The target is a host attachment protein from Gammaproteobacteria, possibly a single domain of it: MSRTWIVVAESSRAKIYEAANAGADLVEREDLVHPEGRLHERDLVSDRPGHDSGTAGSGPHVLDESTSAHVEEMQKFAREIAARLEQGLNDKAYDRLVLVAPPKFLGVLRDVLAQGVAATVAETLHKNLVQHGAEEVREHVQALL

The starting design is a 93-residue minibinder: GYYFEIDEDIVEEGEKAYKLDDVKLHVYLEFVDENDIEVKLMIDLYKNGKEVAEYDSGELPKEDVTFELVKDSAQEFIDDVKENLGIEIEIIQ

Co-folded model of the target and the binder:
């Protein structure tokens, strides 16, 4: 029987769930919070044309210091999550990982996973489910268990 | 310069990262609404672990995202990156 951890994350919050086997209910093991991963509304100065429901995109853009600082906070939080996953692997707490995160944060997280942890990633889902309870998370990941 | 091979996996999987030395390109689809009907094609460029540039296609229907669109968008991004940051990246197939 494979014990699976399901990481549900975005830039300011992550939950780690455990499924003891494919049919088991999800049990929340960790609830990690990184308030600095939220953009302050004053720091969201851009009214970019491509962010509306219109047809024109923003195209290429060199990033300013405010946007770069946000990514740095994502990277800090991703390293915290990665450390918890490495500890769990060293403790033999799981055999498989499922990662559930928006694509940008997932990419940041994958970059910082230890090689042994990365090798346990069986599935990914490009969704932000941090606001959902365990039953709803299970519904989204049911086929991936 | 830097060379990256872009393939069709982005259209099918919605995300792919390309890494060479101190440069990473991250290409992905970001859903704009809860119905998963419209997306933005996003390309993020990292240099020495710091994000320095991005491409944002604007909102388009998911079914309009083709490999040709991804390739054209990446080329536009790379041209701008060379012009504004002096970083030379080439896309190969």
């Amino acid at each position: 029987m494979s014990r699976t951890w399901i990481v549900v994350a975005e830039s300011s919050r992550a939950k780690i769930y455990e499924a003891a086997n494919a049919g088991a209910d999800l049990v929340e093991r960790e609830d990690l919070v990184h308030p600095e991963g939220r953009l302050h509304e004053r720091d969201l100065v851009s009214d970019r044309p491509g962010h509306d429901s219109g047809t024109a995109g923003s195209g290429p853009h060199v990033l300013d210091e405010s946007t770069s600082a946000h990514v740095e906070e994502m990277q800090k939080f991703a390293r915290e999550i990665a450390a918890r996953l490495e500890q769990g692997l060293n403790d033999k707490a799981y055999d498989r990982l499922v990662l559930v995160a928006p694509p940008k944060f997932l990419g940041v997280l994958r970059d910082v996973l230890a090689q042994g942890v990365a090798a346990t990633v069986a599935e990914t889902l490009h969704k932000n489910l941090v606001q959902h309870g365990a039953e709803e998370v299970r519904e989204h990941v049911q086929a991936l268990l | 310069g830097y060379y990256f091979e872009i393939d069709e996996d982005i259209v099918e999987e919605g995300e792919k990262a390309y890494k060479l030395d101190d440069v990473k390109l991250h290409v992905y689809l970001e859903f704009v609404d809860e119905n998963d009907i419209e997306v933005k094609l996003m390309i993020d460029l990292y240099k020495n672990g710091k994000e320095v540039a991005e491409y944002d296609s604007g909102e388009l229907p998911k079914e309009d995202v083709t490999f040709e669109l991804v390739k054209d968008s990446a080329q536009e991004f790379i041209d701008d990156v060379k012009e504004n940051l002096g970083i030379e990246i080439e896309i190969i197939q």

The site combines a target loop and strand, Ser58 to Leu63, with helices bearing Val71, Gln75, Pro103, Lys104 and Asp111. The binder's fifth strand pairs with the target backbone through Val52, Glu54 and Asp56, while its second helix covers target Pro60 and Val62. Binder Asp44 and Glu51 form salt bridges with target Lys104. All structures and binding effects described here are computed, and none comes from experiment.

In trial 1, making p.Phe77Glu would probably compromise binding severely. Phe77, in the binder's second helix, rests against target Pro60, whereas the variant has no reliable bound arrangement. A carboxylate is likely a poor replacement for an aromatic face beside the nonpolar proline ring.

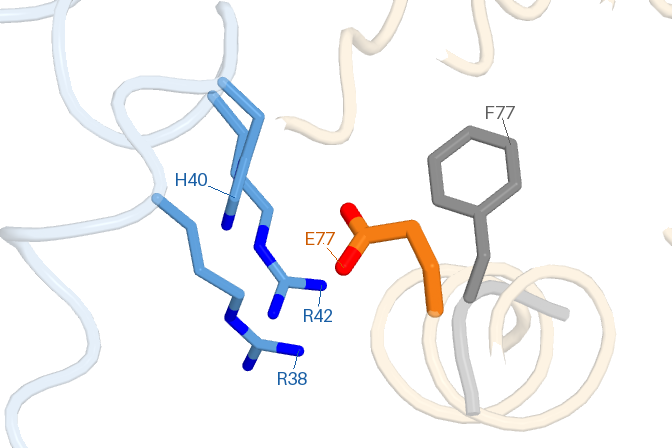
The p.Phe77Glu site, with the old binder laid onto the new pose, shows the old side chain in gray, the new in orange, and target Arg38, His40 and Arg42 in blue. Here and below, any dashes link polar atoms that lie close in one sampled model; the discussion ignores those that don't recur across predictions.

In trial 2, p.Val52Arg yields a much looser predicted binder. Binder Val52 hydrogen-bonds to target Leu63, backbone to backbone, and with arginine the docking becomes uncertain. Arginine has the same backbone groups, so the loss may reflect valine's preference for strands or the added bulk and charge.

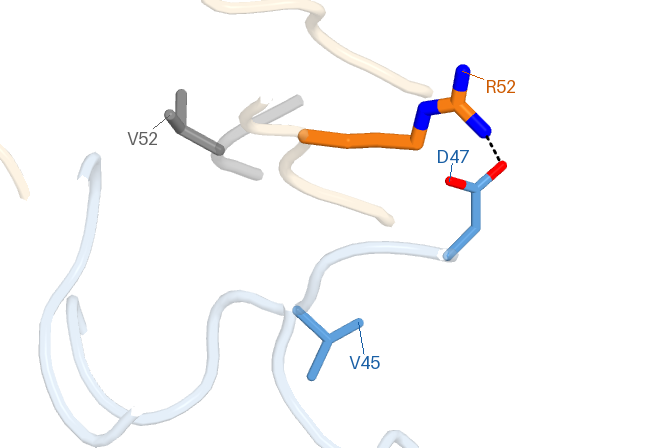
The p.Val52Arg site appears with target Val45 and Asp47, the old binder overlaid on the new pose.

In the p.His26Arg + p.Glu51Leu variant of trial 3, modelled binding is far weaker than in the starting design. Binder His26 lies against target Lys104. Glu51 pairs with that lysine's charge, touches target Leu63 and Val71, and bonds through its backbone to Ser68. The variant cannot be placed reliably. Adding positive charge near the lysine while removing a polar partner may explain this, but the effects are not separated.

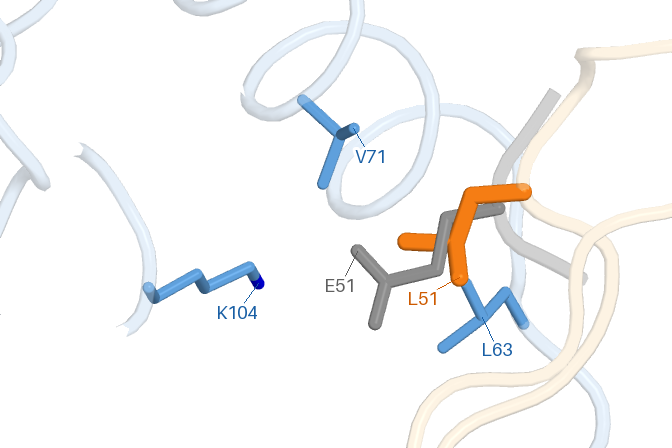
The p.Glu51Leu substitution is shown with target Leu63, Val71 and Lys104.

Carrying p.His26Arg + p.Tyr28Trp in trial 4, the design is probably a much weaker binder. On the binder's third strand, His26 meets target Lys104, and Tyr28 meets both Pro103 and Lys104. No dependable complex emerges after the change. Repulsion from arginine or crowding by tryptophan could be responsible.

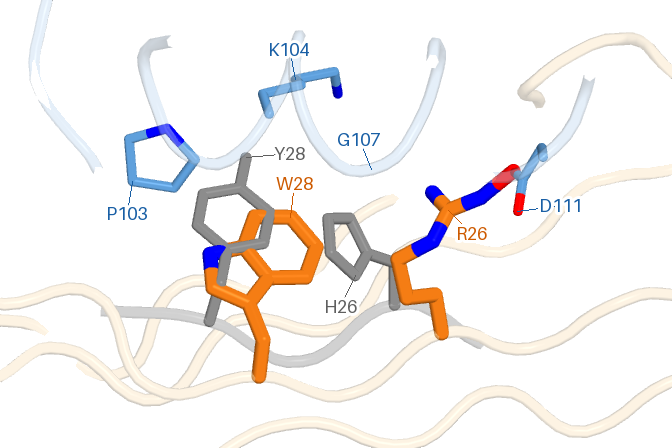
The p.His26Arg + p.Tyr28Trp substitutions appear with target Pro103, Lys104, Gly107 and Asp111.

If p.Phe77Tyr is made, as in trial 5, binding is probably compromised. Tyrosine still covers target Pro60, but binder Glu76 loses that contact, and Asp56 loses its backbone bonds to target Ser58 and Gly59. Accommodating the hydroxyl may shift the target loop. Like glutamate, tyrosine adds polarity where a nonpolar ring seems preferred.

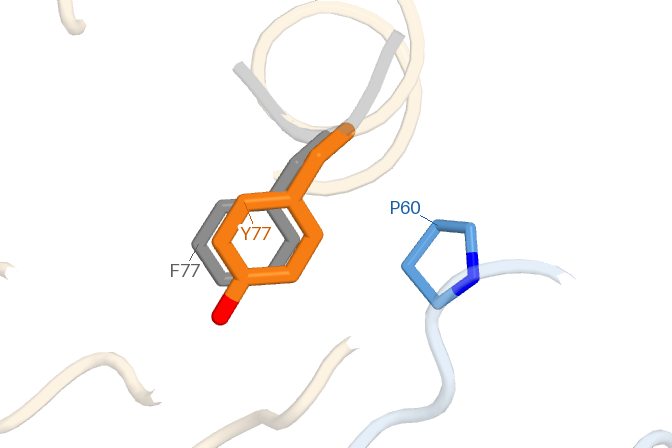
The p.Phe77Tyr substitution is drawn with target Pro60.

In trial 6, p.Glu51Pro + p.Glu54Leu gives a binder expected to hold far more loosely. Binder Glu54 forms a salt bridge with target Arg48, pairs with the His61 backbone and lies against His61 and Leu63. The variant's placement is unresolved. It lacks the charges that meet target Lys104 and Arg48, and proline, having no amide hydrogen, may also disrupt the pairing strand.

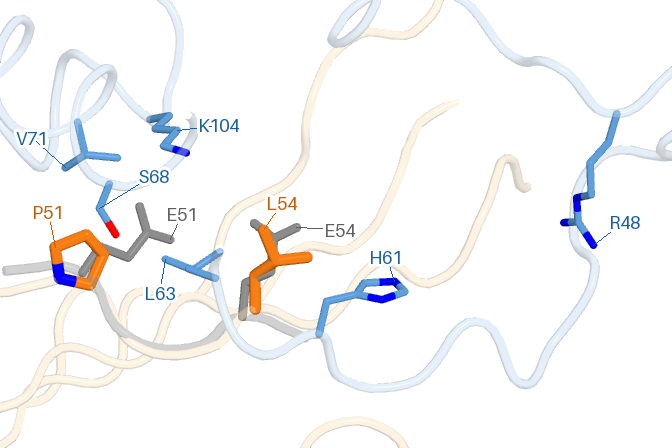
The p.Glu51Pro + p.Glu54Leu substitutions appear with target Arg48, His61, Leu63, Ser68, Val71 and Lys104.

In trial 7's p.Asp44Val variant, predicted binding is much weaker than at the start. Asp44 reaches from the binder's fourth strand to target Lys104, and with valine no convincing pose remains. Valine suits strands but cannot form a salt bridge, suggesting that this charge pairing matters.

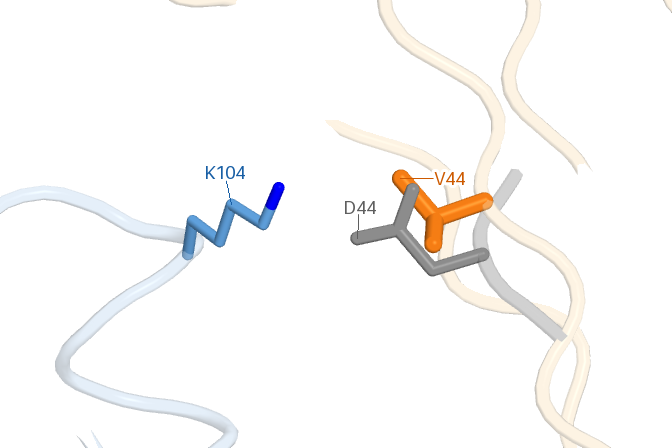
The p.Asp44Val substitution is shown with target Lys104.

With p.Tyr46Thr + p.Tyr55Ile in trial 8, the binder is probably far weaker. Binder Tyr46, on the fourth strand, only grazes target Val71, Gln75, Lys104 and Val108, while Tyr55, on the fifth, lies over Gly59 and Pro60. The new contacts are uncertain. Smaller, branched side chains may fail to reach surfaces available to the rings, though either substitution could dominate.

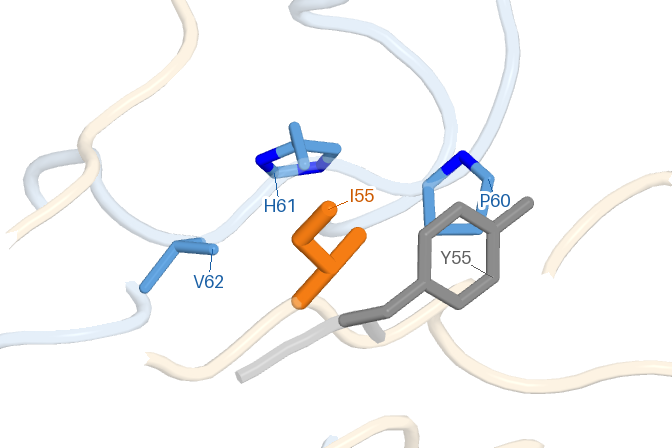
The p.Tyr55Ile site appears with target Pro60, His61 and Val62, the old binder superposed on the new pose.

In trial 9, introducing p.Gly14Asn would probably impair binding. Gly14 sits in a binder loop and just brushes target His126, while the asparagine variant has no trustworthy docking. So marginal a contact does not explain the loss.

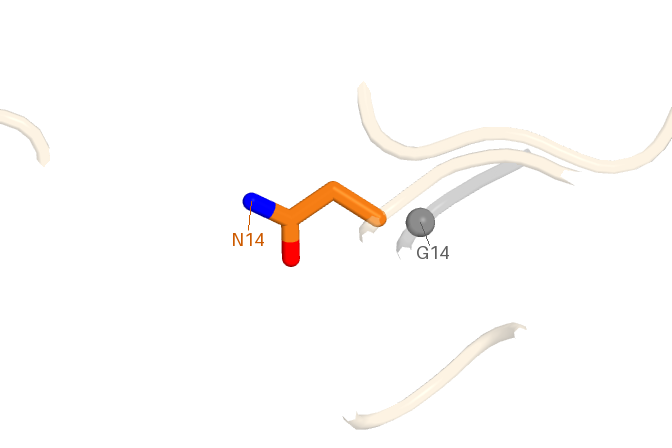
The p.Gly14Asn site has no target residue near enough to draw.

In trial 10, p.Gly14His produces a far looser binder in the model. The faint contact with target His126 again gives way to an uncertain pose. Both replacements fare poorly, so this loop may need glycine's small size or unusual backbone angles.

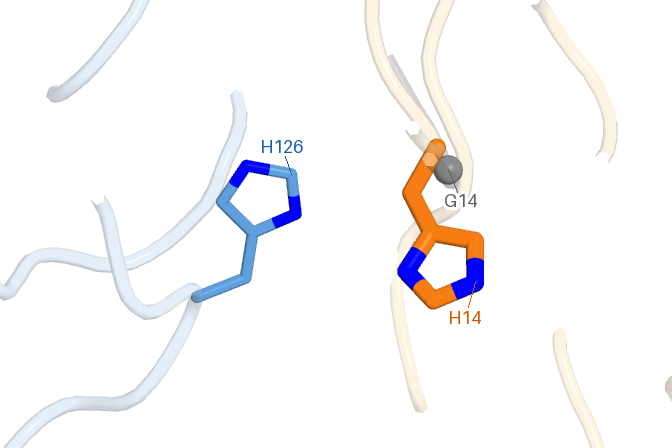
The p.Gly14His substitution is drawn with target His126.

For p.Glu54Val + p.Glu76Gln in trial 11, computed binding is far weaker than in the starting design. Binder Glu54 ordinarily engages target Arg48, His61 and Leu63, and Glu76 leans on Pro60 from the second helix. The variant finds no clear position. Losing glutamate's reach and charge at 54 is a plausible cause, shared with trial 6, but neither trial isolates it.

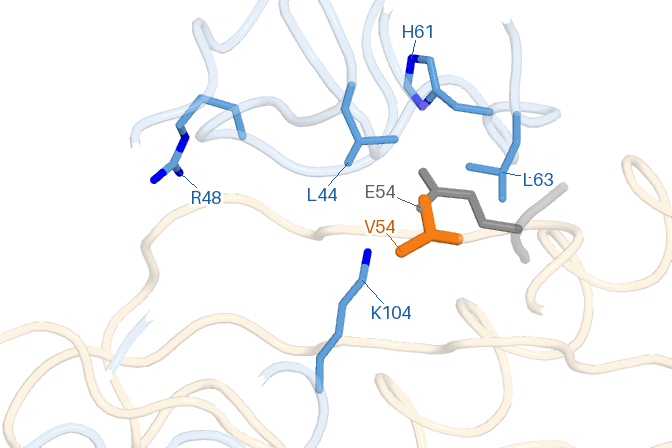
The p.Glu54Val substitution appears with target Leu44, Arg48, His61, Leu63 and Lys104.

Carrying p.Glu51Gln in trial 12, the design is probably a much stronger binder, and it becomes the best design so far. Glutamine keeps the contacts with target Leu63, Val71 and Ser68, and replaces the Lys104 salt bridge with a hydrogen bond. Binder Asp56 loses its backbone bond to target Ser58. These contacts do not readily explain so large a gain. A neutral amide may be easier to bury beside nonpolar residues while still satisfying the lysine, which leucine and proline cannot do.

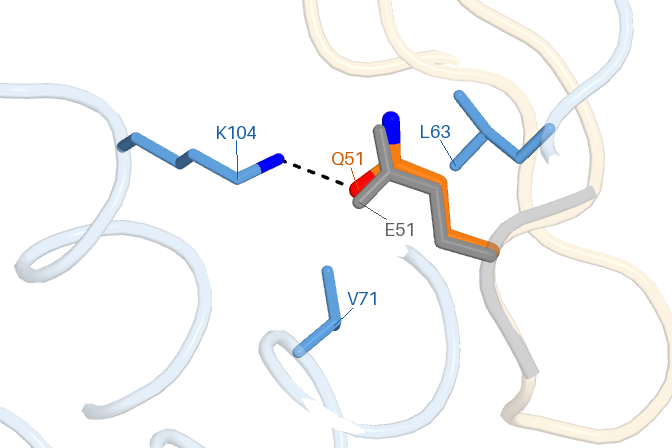
The p.Glu51Gln substitution is shown with target Leu63, Val71 and Lys104.

In trial 13, adding p.Glu54His + p.Asp56His to the Gln51 design would probably damage binding badly. Binder Glu54 and Asp56 pair with the target backbone at His61 and Gly59, respectively, and the histidines leave the complex poorly defined. Losing the salt bridge to target Arg48, or crowding the strand with rings, may unsettle that pairing.

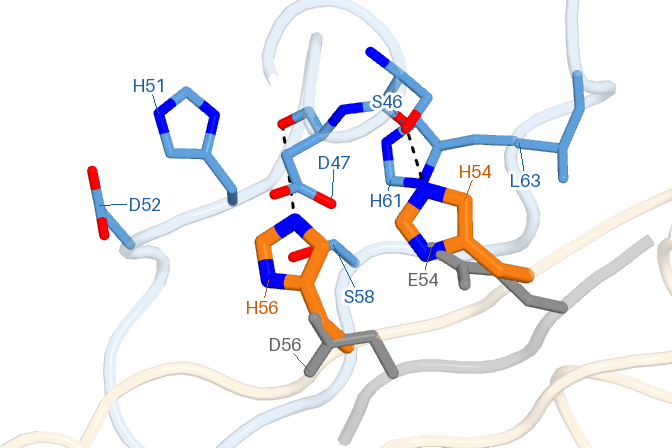
The p.Glu54His + p.Asp56His substitutions appear with target residues including Asp47, Asp52, Ser58, His61 and Leu63.

In trial 14, p.Lys19Met + p.Leu29Lys yields a looser predicted binder than the Gln51 design. There, Lys19 on the binder's second strand only skims target Asp111, and methionine makes no lasting contact. Position 29, on the third strand, grazes target Pro103 before and after. Binder His26 loses its packing against target Lys104, suggesting an indirect effect of either substitution.

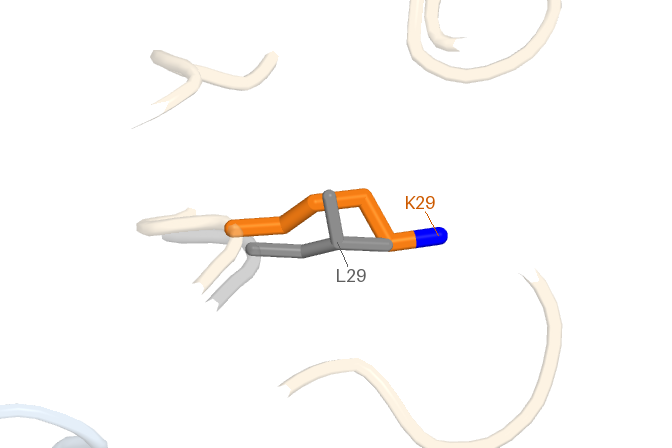
The p.Leu29Lys site has no target residue within drawing distance.

In trial 15's p.Tyr46Trp + p.Asp80Phe variant, modelled binding is stronger than in the best design so far, and both substitutions are carried forward with Gln51. Binder Trp46 settles against target Val71, Gln75 and Val108, which tyrosine scarcely reaches. In the second helix, Phe80 covers target Pro60, His61 and Val62, where aspartate meets only Pro60. Binder Lys24 and His26 lose packing against target Asp111 and Lys104, respectively, and Gln51 loses its backbone bond to Ser68. Broader nonpolar burial plausibly outweighs these losses, although each ring's share is unknown.

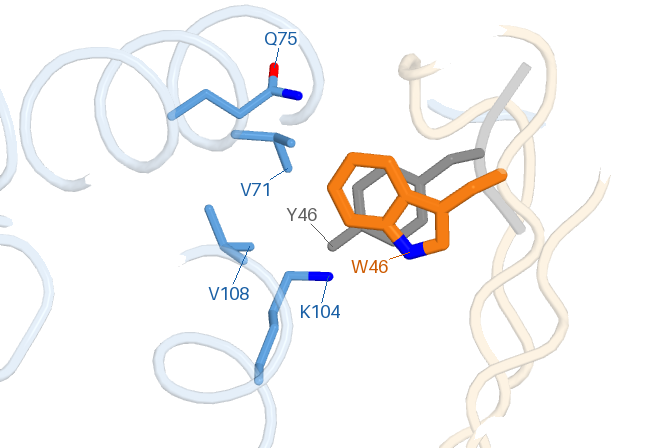
The p.Tyr46Trp substitution is drawn with target Val71, Gln75, Lys104 and Val108.

With p.Asp22Gly in trial 16, the design probably binds about as well as the best design so far, and the substitution is not kept. Neither residue at this binder loop position holds steady contact with the target. Binder Trp46 loses its packing against target Gln75 at no evident cost.

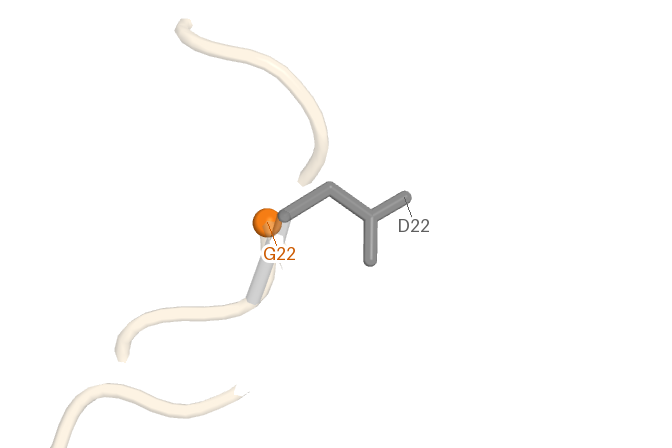
The p.Asp22Gly site has no target residue close enough to show.

The best design overall carries p.Tyr46Trp + p.Glu51Gln + p.Asp80Phe and is predicted to bind far better than the start, with a confidently modelled interface: GYYFEIDEDIVEEGEKAYKLDDVKLHVYLEFVDENDIEVKLMIDLWKNGKQVAEYDSGELPKEDVTFELVKDSAQEFIDFVKENLGIEIEIIQ

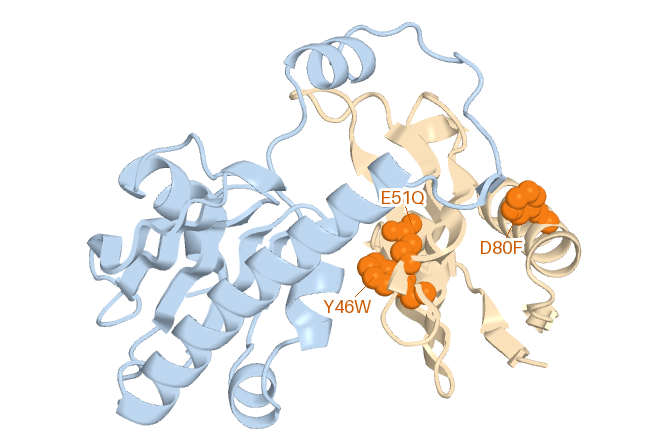
The whole complex shows the target in pale blue and the binder in pale orange, with Trp46, Gln51 and Phe80 as orange spheres.

For this target, the predictions favor a binder strand paired with target Gly59 to Leu63, supplied here by Val52, Glu54 and Asp56. Around target Pro60, they favor aromatic cover from binder Tyr55, Phe77 and Phe80, with Leu85 against target Val62. Target Lys104 is best served by an acid at binder position 44 and a neutral amide at 51, the clearest single gain, with Tyr28 alongside. A large ring at 46 suits target Val71 and Val108, though its benefit is seen only together with Phe80. Binder Lys19 and Lys24 add salt bridges to target Asp111, as Asp36 does to target Lys127.

The predictions argue against added polarity at binder position 77, arginine at 52, valine at 44 and larger residues in place of Gly14. On evidence from paired substitutions only, they also discourage arginine at 26, leucine or proline at 51, smaller side chains at 46 and 55, and replacing Glu54.